Engineer: Which surface of the target does the binder cover?

Analyst: A mostly helical patch on a cysteine methyltransferase from Rothia, where charged side chains lie among hydrophobic ones. The binder is an antibody Fv. All structures and outcomes here are computed, not measured.

Engineer: The target sequence is: MDDVRVERVLRAVECIPDGSVATYGDIGNVTGESARVIGRVLALWGSTVPWWRVCNSKGEIPGHSAEALELWLADKLPIKAHGSLKLVECRVNVAALKDQVATVLDALESN

The starting design is: VH: QVQLQESGPGLVKPSETLSLTCTVSGFYVSIFQWHWVRQAPGKGLEWLGVIRHNGKTYYNTPFTSRLTISVDTSKNQFSLKLSSVTAADTAVYYCARERIGALQHWGQGTLVTVSS VL: EIVLTQSPDFQSVTPKEKVTITCRASQSFINIFHWYQQKPDQSPKLLIKHVSTLQSGIPSRFSGSGSGTDFTLTINSLEAEDAATYYCQQKYGSLLTFGQGTKLEIK

Co-folded model of the target and the binder:
């Protein structure tokens, strides 16, 4: 996967507002990538961005549940009793996020 | 091609503020993450801080009280101010552009000497 | 804070020898790791990104490897032009650190 595609994904995740989260599919909508690609990019290069703000549709980050929980608690994100995110209370507005980053993502493609 | 060029005074008096500007050509300064790195004579590289595309700044811990990094999009420049300098701040100062956590493009560096 | 410790600090080497430089991180959750070369009186140059990916124009005698806390830069057949100082670098979150450097000189 080329650097431009990776950078677009990382930039979109970085722009998730404080107190909000997105699903892998939501970031896929913003970037034009599949949810699987979003997961792969974050696994390999996500340490530079707030990767814990991206979860599956169940509000979980498979393979990173203990670390994610610590970061969610530190960010005071809403958590269900069993330790997953309450998505209905913190899910980002995908259209707003897409509009927010459109100029930056388009500029990355031309460079 | 991306080009970065540091500019500013080469001599600064102790206790004063060191001020440098990096002029960027080839890319818009508002699109990427921009770093300052310094190197004291005969020593290794020391990361100072970053300004990200969204304007947020992050500084290496020893510099959090003295360092300010800012951007001027109209001139396609970003800047460093380091207050209360001592002889220990004598170094070559580099600006650099980040891509995916790597400093891929560097300026030529500019020597700043702190001396009475 | 993540500390990167390089070994050795300095090495005098003969052309065509194999050279190995190591970099050890104080914590094992590093995902972003790179190597730089700095020749005398020059800016640093990105040599290898993401542990093992050679940058354009870098000779194939350079290679990188490692994972977790232990990373290695190898020059399989040293040439005189490789006399330089080499730095490892990591990034976690928004904070970036360099190793202290390894200086290679030609005998």
């Amino acid at each position: 996967m080329d650097d431009v595609r990776v950078e677009r994904v990382l930039r979109a995740v970085e722009c998730i507002p404080d107190g909000s989260v997105a699903t892998y599919g939501d970031i896929g909508n913003v970037t034009g990538e599949s949810a699987r690609v979003i997961g792969r990019v974050l696994a390999l290069w996500g340490s530079t961005v707030p990767w814990w703000r991206v979860c599956n549709s169940k509000g979980e980050i498979p393979g990173h549940s203990a670390e994610a929980l610590e970061l969610w608690l530190a960010d005071k994100l809403p958590i269900k009793a069993h330790g997953s995110l309450k998505l209905v209370e913190c899910r980002v507005n995908v259209a707003a996020l897409k509009d927010q980053v459109a100029t930056v993502l388009d500029a990355l493609e031309s460079n | 091609q991306v080009q970065l060029q540091e500019s500013g005074p080469g001599l600064v008096k102790p206790s004063e503020t060191l001020s440098l500007t990096c002029t960027v050509s080839g890319f818009y300064v508002s699109i990427f993450q921009w770093h300052w790195v310094r190197q004291a004579p005969g020593k290794g590289l020391e990361w100072l801080g970053v300004i990200r595309h969204n304007g947020k700044t992050y500084y290496n811990t020893p510099f959090t009280s003295r360092l300010t990094i800012s951007v001027d999009t109209s001139k396609n420049q970003f800047s460093l101010k380091l207050s209360s300098v001592t002889a220990a701040d004598t170094a070559v100062y580099y600006c650099a552009r980040e891509r995916i956590g790597a400093l891929q493009h560097w300026g030529q560096g500019t020597l700043v000497t702190v001396s009475s | 804070e993540i500390v990167l410790t390089q070994s050795p600090d300095f090495q005098s080497v003969t052309p065509k020898e194999k050279v190995t430089i190591t970099c050890r991180a104080s914590q094992s959750f590093i995902n972003i790791f790179h190597w730089y070369q700095q020749k005398p009186d020059q800016s640093p140059k990105l040599l290898i990104k993401h542990v093992s990916t050679l940058q354009s124009g870098i000779p194939s005698r350079f290679s990188g490897s490692g994972s977790g806390t232990d990373f290695t830069l190898t020059i399989n057949s040293l040439e005189a032009e490789d006399a330089a100082t080499y730095y490892c670098q990591q990034k976690y979150g928004s904070l970036l650190t360099f190793g202290q450097g390894t200086k290679l000189e030609i005998k």

How do we tell the residues apart?

Analyst: HC and LC mark the binder's heavy and light chains, numbered sequentially rather than by an antibody scheme. Unprefixed residues are the target's. Each mutant is built on, and compared with, the best design so far: the incumbent.

Engineer: HC Ile100 in CDR-H3 rests against target Asp3, Val6 and Trp45, with a backbone hydrogen bond to Glu7. Would HC Ile100→Trp be expected to bind less well?

Analyst: Yes, it is predicted to bind far less well, and no reliable bound arrangement emerges. The indole is probably too bulky for a space that isoleucine already fills.

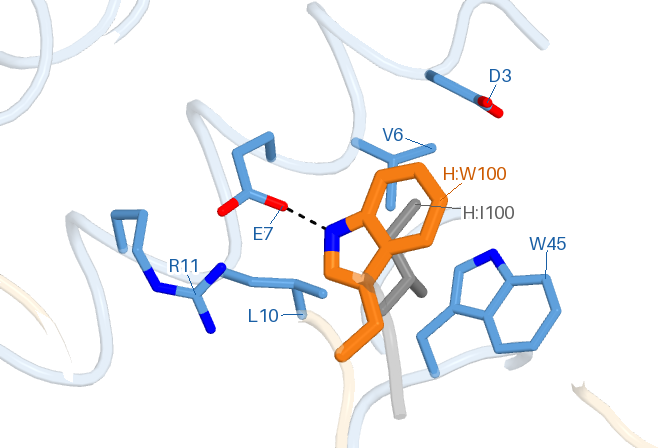
HC Ile100→Trp, old side chain gray and new one orange, with target residues including Val6, Glu7 and Trp45 in blue. Each close-up shows one of several predicted models, with close polar atoms joined by dashes; only those that persist from model to model count as bonds in the text.

Engineer: Its neighbor HC Arg99 grazes Asp3, Val4, Glu7 and Asn111. Is HC Arg99→Asp predicted to bind weaker or stronger?

Analyst: Weaker, by prediction. The binder's placement becomes uncertain, but a carboxylate near two target acids would plausibly be repelled.

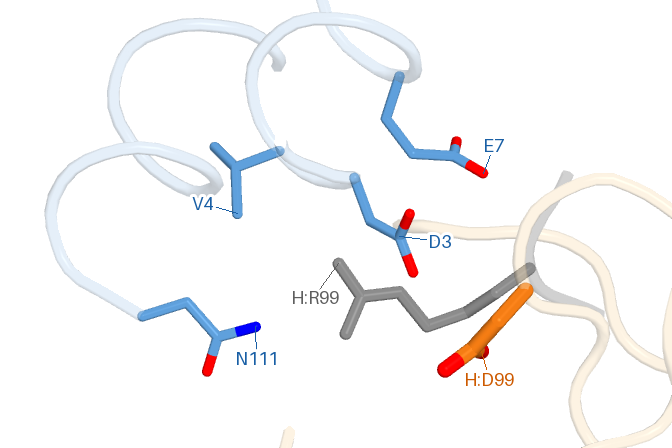
HC Arg99→Asp with target Asp3, Val4, Glu7 and Asn111.

Engineer: Take HC His53→Asn, HC Ile100→Arg and LC His50→Trp together. Besides the isoleucine's contacts, HC His53 in CDR-H2 meets Arg11 and hydrogen-bonds to Glu14, while LC His50 in CDR-L2 brushes Trp45. Any predicted binding benefit?

Analyst: None. It's a large predicted liability, with no dependable complex. Arginine may fit the isoleucine's niche poorly, though no single swap can be blamed.

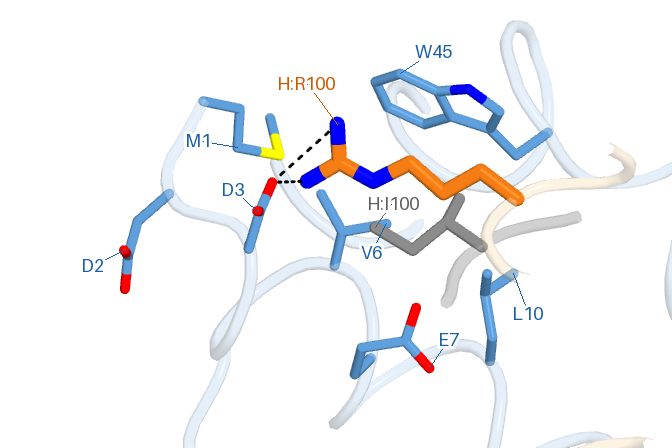
HC Ile100→Arg with target residues including Asp3, Val6, Glu7 and Trp45.

Engineer: HC Gly26 in CDR-H1 only just reaches Asn111. Should we expect HC Gly26→Asn to bind less well?

Analyst: Yes, it is expected to bind less well, and its position on the target is unresolved. So faint a contact explains little; the loop may need glycine's backbone freedom.

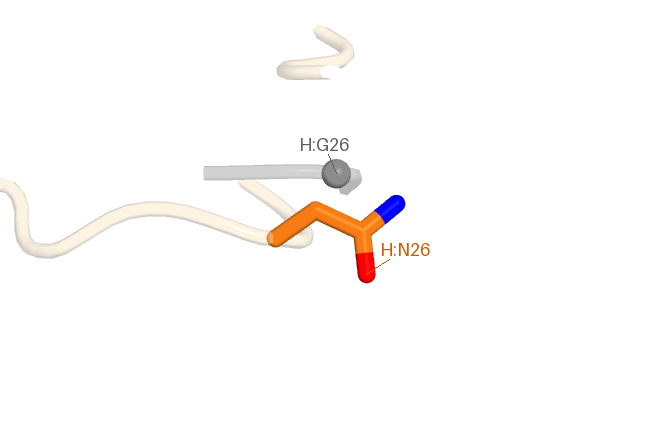
HC Gly26→Asn, with no target residue near enough to draw.

Engineer: HC Gln33, also in CDR-H1, lightly touches Glu7, Arg11 and Glu14. Is HC Gln33→His modelled as weaker or stronger?

Analyst: Stronger, the prediction says, so it becomes the incumbent. Histidine only skims Arg11 and Glu14, but HC Arg99 now lies against Glu7 and forms a salt bridge with it, while HC Ile100 loses its backbone bond there. The gain looks indirect, arising from a shift in how CDR-H3 meets that acid.

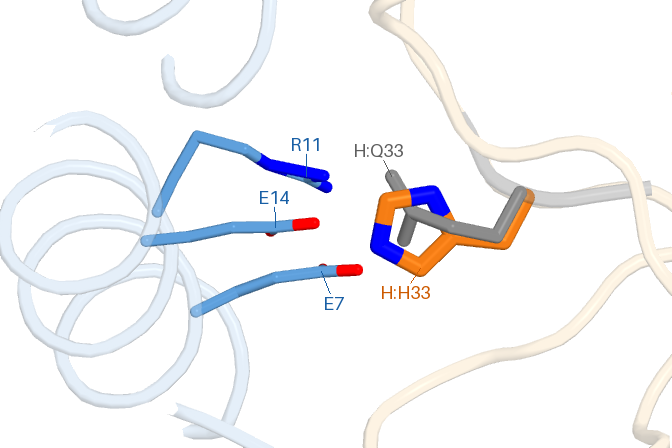
HC Gln33→His with target Glu7, Arg11 and Glu14.

Engineer: HC Arg97, at the base of CDR-H3, has no lasting target contact. Any benefit from HC Arg97→Gln?

Analyst: None; the predicted cost is large. Glutamine also stays off the target. HC Arg99 loses its packing and salt bridge with Glu7, although HC Ile100 regains its backbone bond. I infer that HC Arg97 supports the loop's shape, so a residue can matter without touching the target.

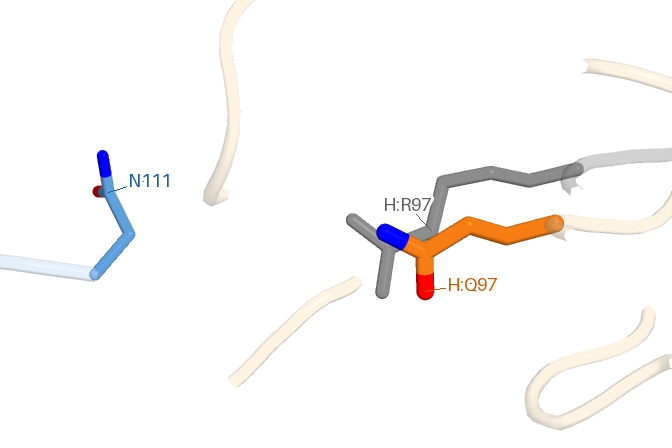
HC Arg97→Gln with target Asn111.

Engineer: LC Asn31 in CDR-L1 hydrogen-bonds to Ser47 and the backbone of Leu44. Would you expect LC Asn31→Ser to bind less well?

Analyst: No, comparable binding is predicted. Serine, likewise small and polar, makes both bonds, though HC His53 loses its packing against Glu14. The incumbent stays, with asparagine.

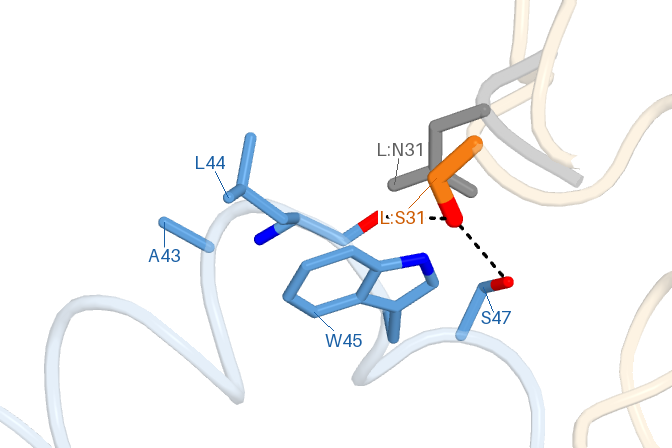
LC Asn31→Ser with target Ala43, Leu44, Trp45 and Ser47.

Engineer: Consider HC Phe32→Arg, HC Arg99→Met and LC Asn31→Leu. The CDR-H1 phenylalanine leans on Leu108, HC Arg99 pairs with Glu7, and the asparagine makes those hydrogen bonds. Weaker or stronger?

Analyst: Far weaker in the prediction, with no settled binding mode. Methionine cannot form the salt bridge, and arginine brings charge to a hydrophobic contact. Either could hurt, but the swaps' effects can't be separated.

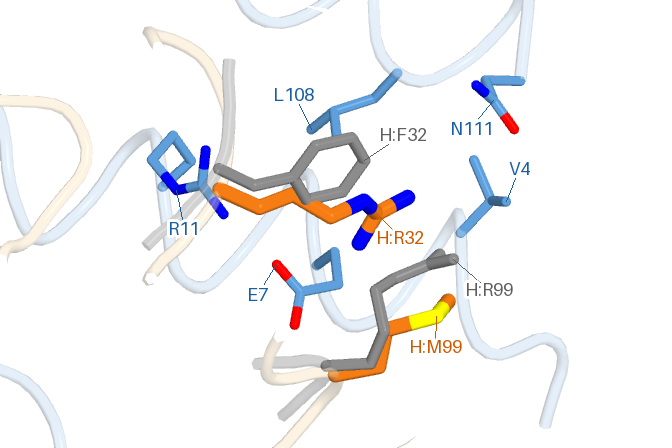
HC Phe32→Arg and HC Arg99→Met with target residues including Glu7, Leu108 and Asn111.

Engineer: HC Ile31 in CDR-H1 contacts Ala107 and Leu108 and has a backbone hydrogen bond to Arg11. HC Phe32 shares Leu108, and HC Arg52 in CDR-H2 forms a salt bridge with Glu14. Any benefit from HC Ile31→Asp, HC Phe32→Leu and HC Arg52→Gly?

Analyst: None. Together they're a predicted liability. Aspartate merely grazes Val104 and Ala107, leucine scarcely reaches Leu108, and glycine holds nothing. HC Arg99 also loses packing against Glu7. Thinner hydrophobic contact and the missing bridge to Glu14 may both contribute.

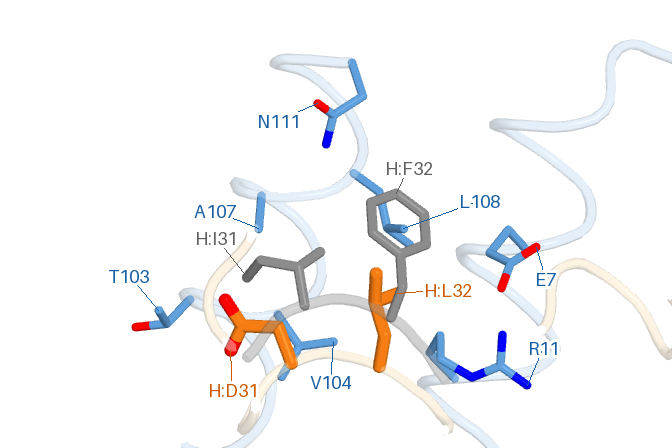
HC Ile31→Asp and HC Phe32→Leu with target residues including Val104, Ala107 and Leu108.

Engineer: LC Lys49, a framework residue, forms a salt bridge with Asp3. Would one expect LC Lys49→His to bind less well?

Analyst: Yes, it is expected to bind much less well, and the complex is poorly defined. Histidine is shorter and mostly neutral, so it probably lacks both the reach and the charge to pair with Asp3.

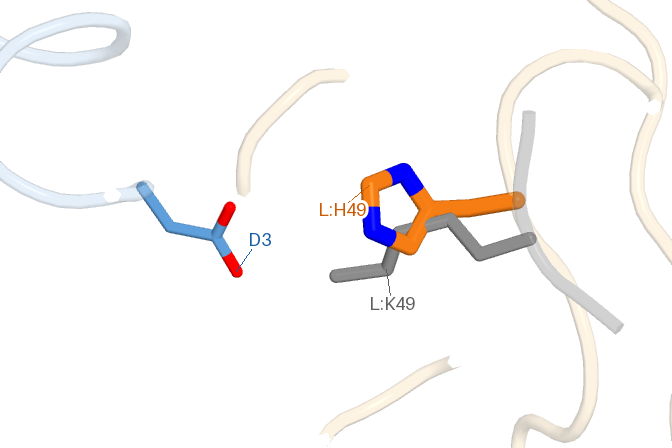
LC Lys49→His with target Asp3.

Engineer: HC Phe27 in CDR-H1 lies against Asn111, HC Ile100 sits among Asp3, Val6, Glu7 and Trp45, and LC Lys49 pairs with Asp3. Would HC Phe27→Ser, HC Ile100→Tyr and LC Lys49→Asn make predicted binding weaker or stronger?

Analyst: Far weaker, as modelled, and there is no trustworthy structure to inspect. Crowding at HC position 100 and lost charge at LC position 49 would fit the earlier single swaps. The serine's share is unknown.

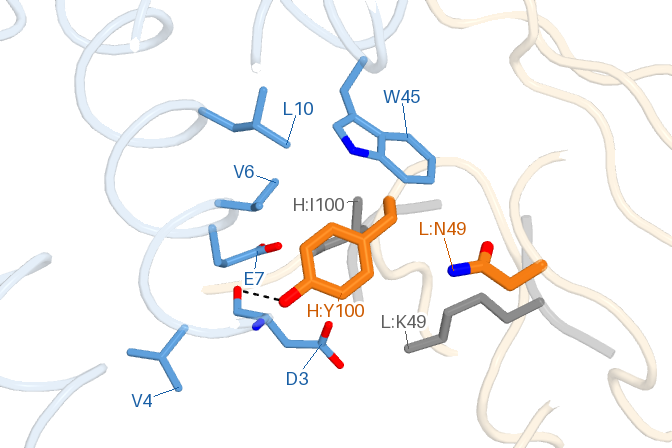
HC Ile100→Tyr and LC Lys49→Asn with target residues including Asp3, Val6 and Trp45.

Engineer: HC Ala102 in CDR-H3 makes no consistent contact. Any benefit from HC Ala102→Tyr?

Analyst: Yes, a large predicted benefit, and this mutant takes over as incumbent. Tyrosine hydrogen-bonds to Asp3. LC His50 gives up a hydrogen bond with Trp45 to bond with and rest against Asp3, and HC Phe32 gains contact with Asn111. The longer side chain seems to complete a polar cluster around Asp3.

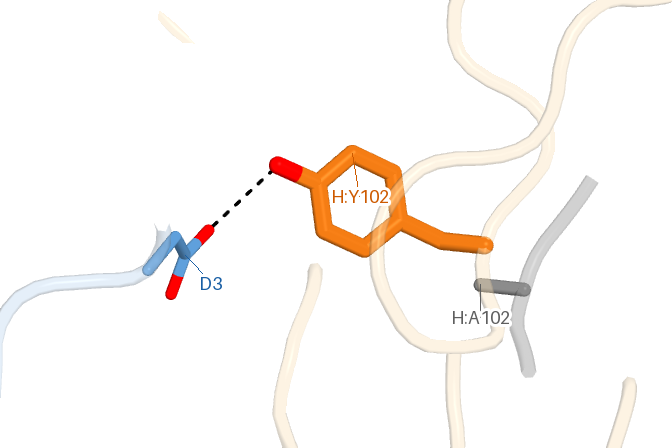
HC Ala102→Tyr with target Asp3.

Engineer: HC His53 now sits against Arg11 and Glu14. Would HC His53→Tyr be expected to bind less well than the incumbent?

Analyst: Yes, a loss is predicted. Tyrosine keeps both contacts and adds Cys15, but HC Ile100 comes away from Trp45. The bigger ring may shift the binder, gaining contact at the edge at the center's expense.

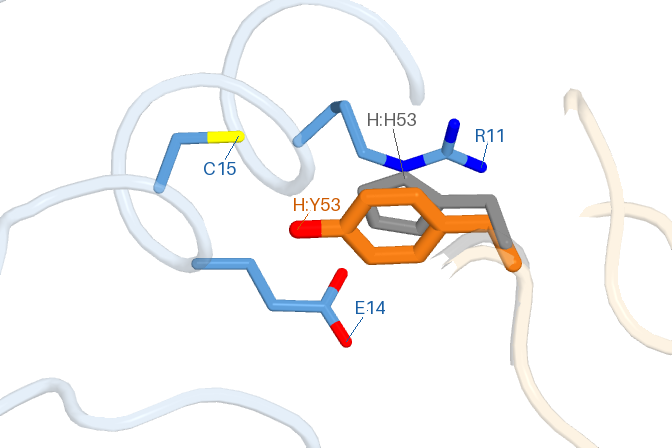
HC His53→Tyr with target Arg11, Glu14 and Cys15.

Engineer: HC Tyr102→Leu replaces the side chain that hydrogen-bonds to Asp3. Weaker or stronger?

Analyst: Predicted to be far weaker. Leucine finds no stable contact, HC Ile100 loses Trp45, and LC Gly93 in CDR-L3 loses its backbone hydrogen bond to Ser47. As with alanine, a nonpolar side chain apparently can't supply tyrosine's reach and hydroxyl.

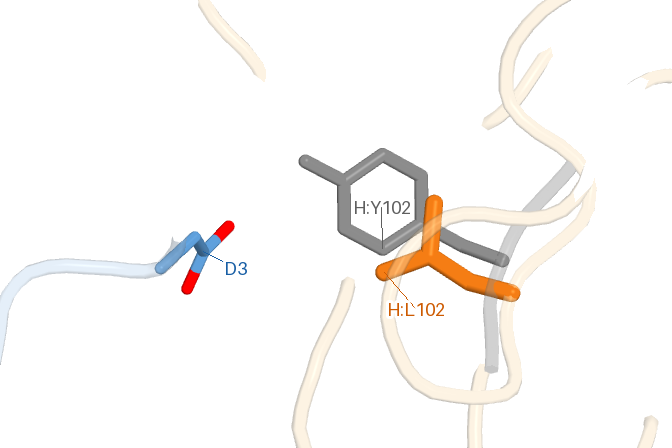
HC Tyr102→Leu with target Asp3.

Engineer: HC Arg99 still lies along Glu7 and pairs with its charge. Any benefit from HC Arg99→Phe?

Analyst: None; it's a computed liability. The ring contacts Asp3, Val4 and Glu7 but cannot form a salt bridge. HC His53 gains a hydrogen bond to Glu14, yet HC Phe27 leaves Ala107, HC Arg52 loses its bond to the Thr48 backbone, and LC His50 loses packing against Asp3. Positive charge seems worth more here than added surface.

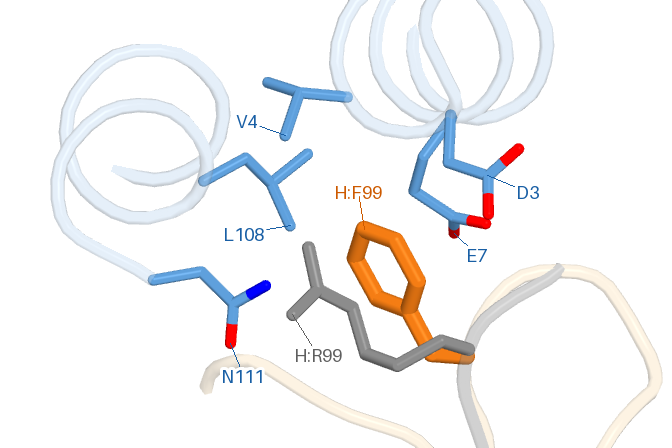
HC Arg99→Phe with target residues including Asp3, Val4 and Glu7.

Engineer: HC Ile31 touches Ala107 and keeps its backbone bond to Arg11. Should we expect HC Ile31→Trp to bind less well?

Analyst: Yes, it is predicted to bind less well. Tryptophan retains both contacts and adds Thr103, and HC His53 gains a hydrogen bond to Glu14. However, HC Phe27 loses Ala107, HC Phe32 loses Asn111, and LC Gly93 loses its bond to Ser47. The bulk probably unsettles how the binder sits.

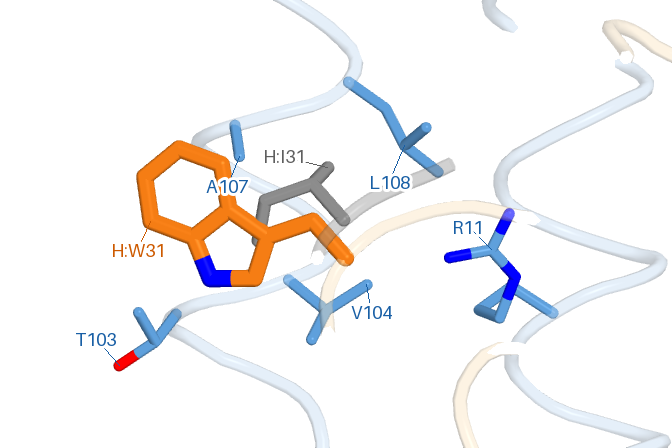
HC Ile31→Trp with target residues including Arg11, Thr103 and Ala107.

Engineer: Take HC Ile31→Pro, HC Arg52→Lys and LC Asn31→Leu. The isoleucine meets Arg11 and Ala107, the arginine holds Glu14 and the Thr48 backbone, and the asparagine now only brushes Ala43 and Leu44. Weaker or stronger?

Analyst: Stronger, by prediction, and all three swaps carry forward. Proline and lysine preserve their predecessors' contacts, while leucine has no persistent partner. Proline might stiffen CDR-H1, but the contacts don't explain the gain, and no swap can take sole credit.

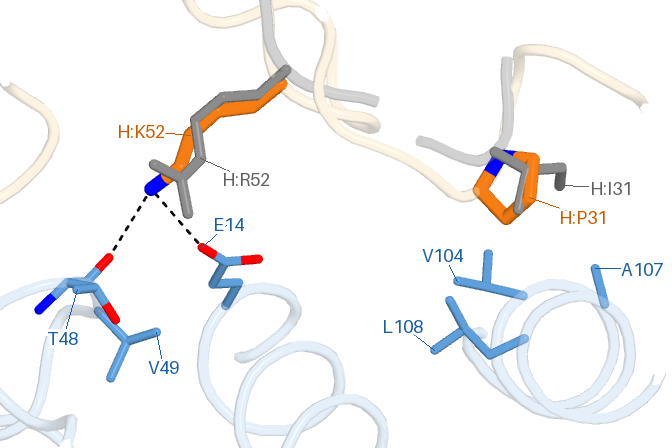
HC Ile31→Pro and HC Arg52→Lys with target residues including Glu14, Thr48 and Ala107.

Engineer: Which design comes out best overall?

Analyst: That one, predicted to bind far better than the start, with a confidently modelled interface. It carries HC Ile31→Pro, HC Gln33→His, HC Arg52→Lys, HC Ala102→Tyr and LC Asn31→Leu.

Its sequence is: VH: QVQLQESGPGLVKPSETLSLTCTVSGFYVSPFHWHWVRQAPGKGLEWLGVIKHNGKTYYNTPFTSRLTISVDTSKNQFSLKLSSVTAADTAVYYCARERIGYLQHWGQGTLVTVSS VL: EIVLTQSPDFQSVTPKEKVTITCRASQSFILIFHWYQQKPDQSPKLLIKHVSTLQSGIPSRFSGSGSGTDFTLTINSLEAEDAATYYCQQKYGSLLTFGQGTKLEIK

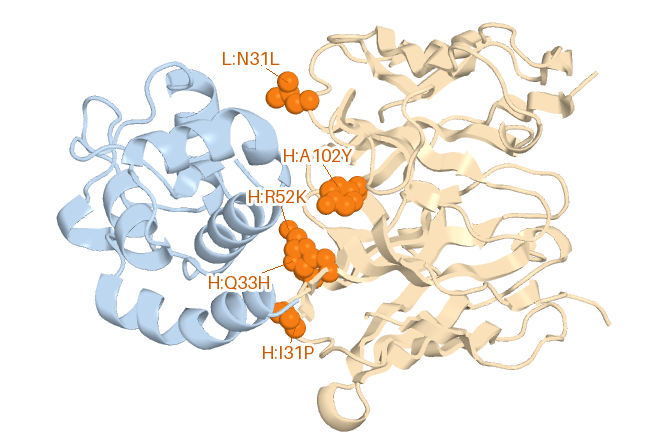
The whole final complex, target pale blue and binder pale orange, with side chains that differ from the start as orange spheres.

Engineer: So what does this target want from a binder?

Analyst: The predictions favor positive partners for its acids: LC Lys49 for Asp3, HC Arg99 for Glu7, and lysine or arginine at HC position 52 for Glu14. They also favor hydrogen-bond donors around Asp3, supplied by HC Tyr102 and LC His50.

At the center, they prefer the moderately sized, hydrophobic HC Ile100 against Val6, Leu10 and Trp45, with HC His33 and HC His53 alongside Arg11. HC Phe27, HC Pro31 and HC Phe32 cover Ala107, Leu108 and Asn111, while LC Ile32 meets Trp45 and CDR-L3 holds Ser47 and Thr48.

They argue against larger rings at HC positions 31, 53 and 100, against removing those positive charges, and against replacing HC Tyr102 with a plain hydrophobe. They also favor keeping HC Gly26 and HC Arg97, which hardly meet the target but may shape the loops that do.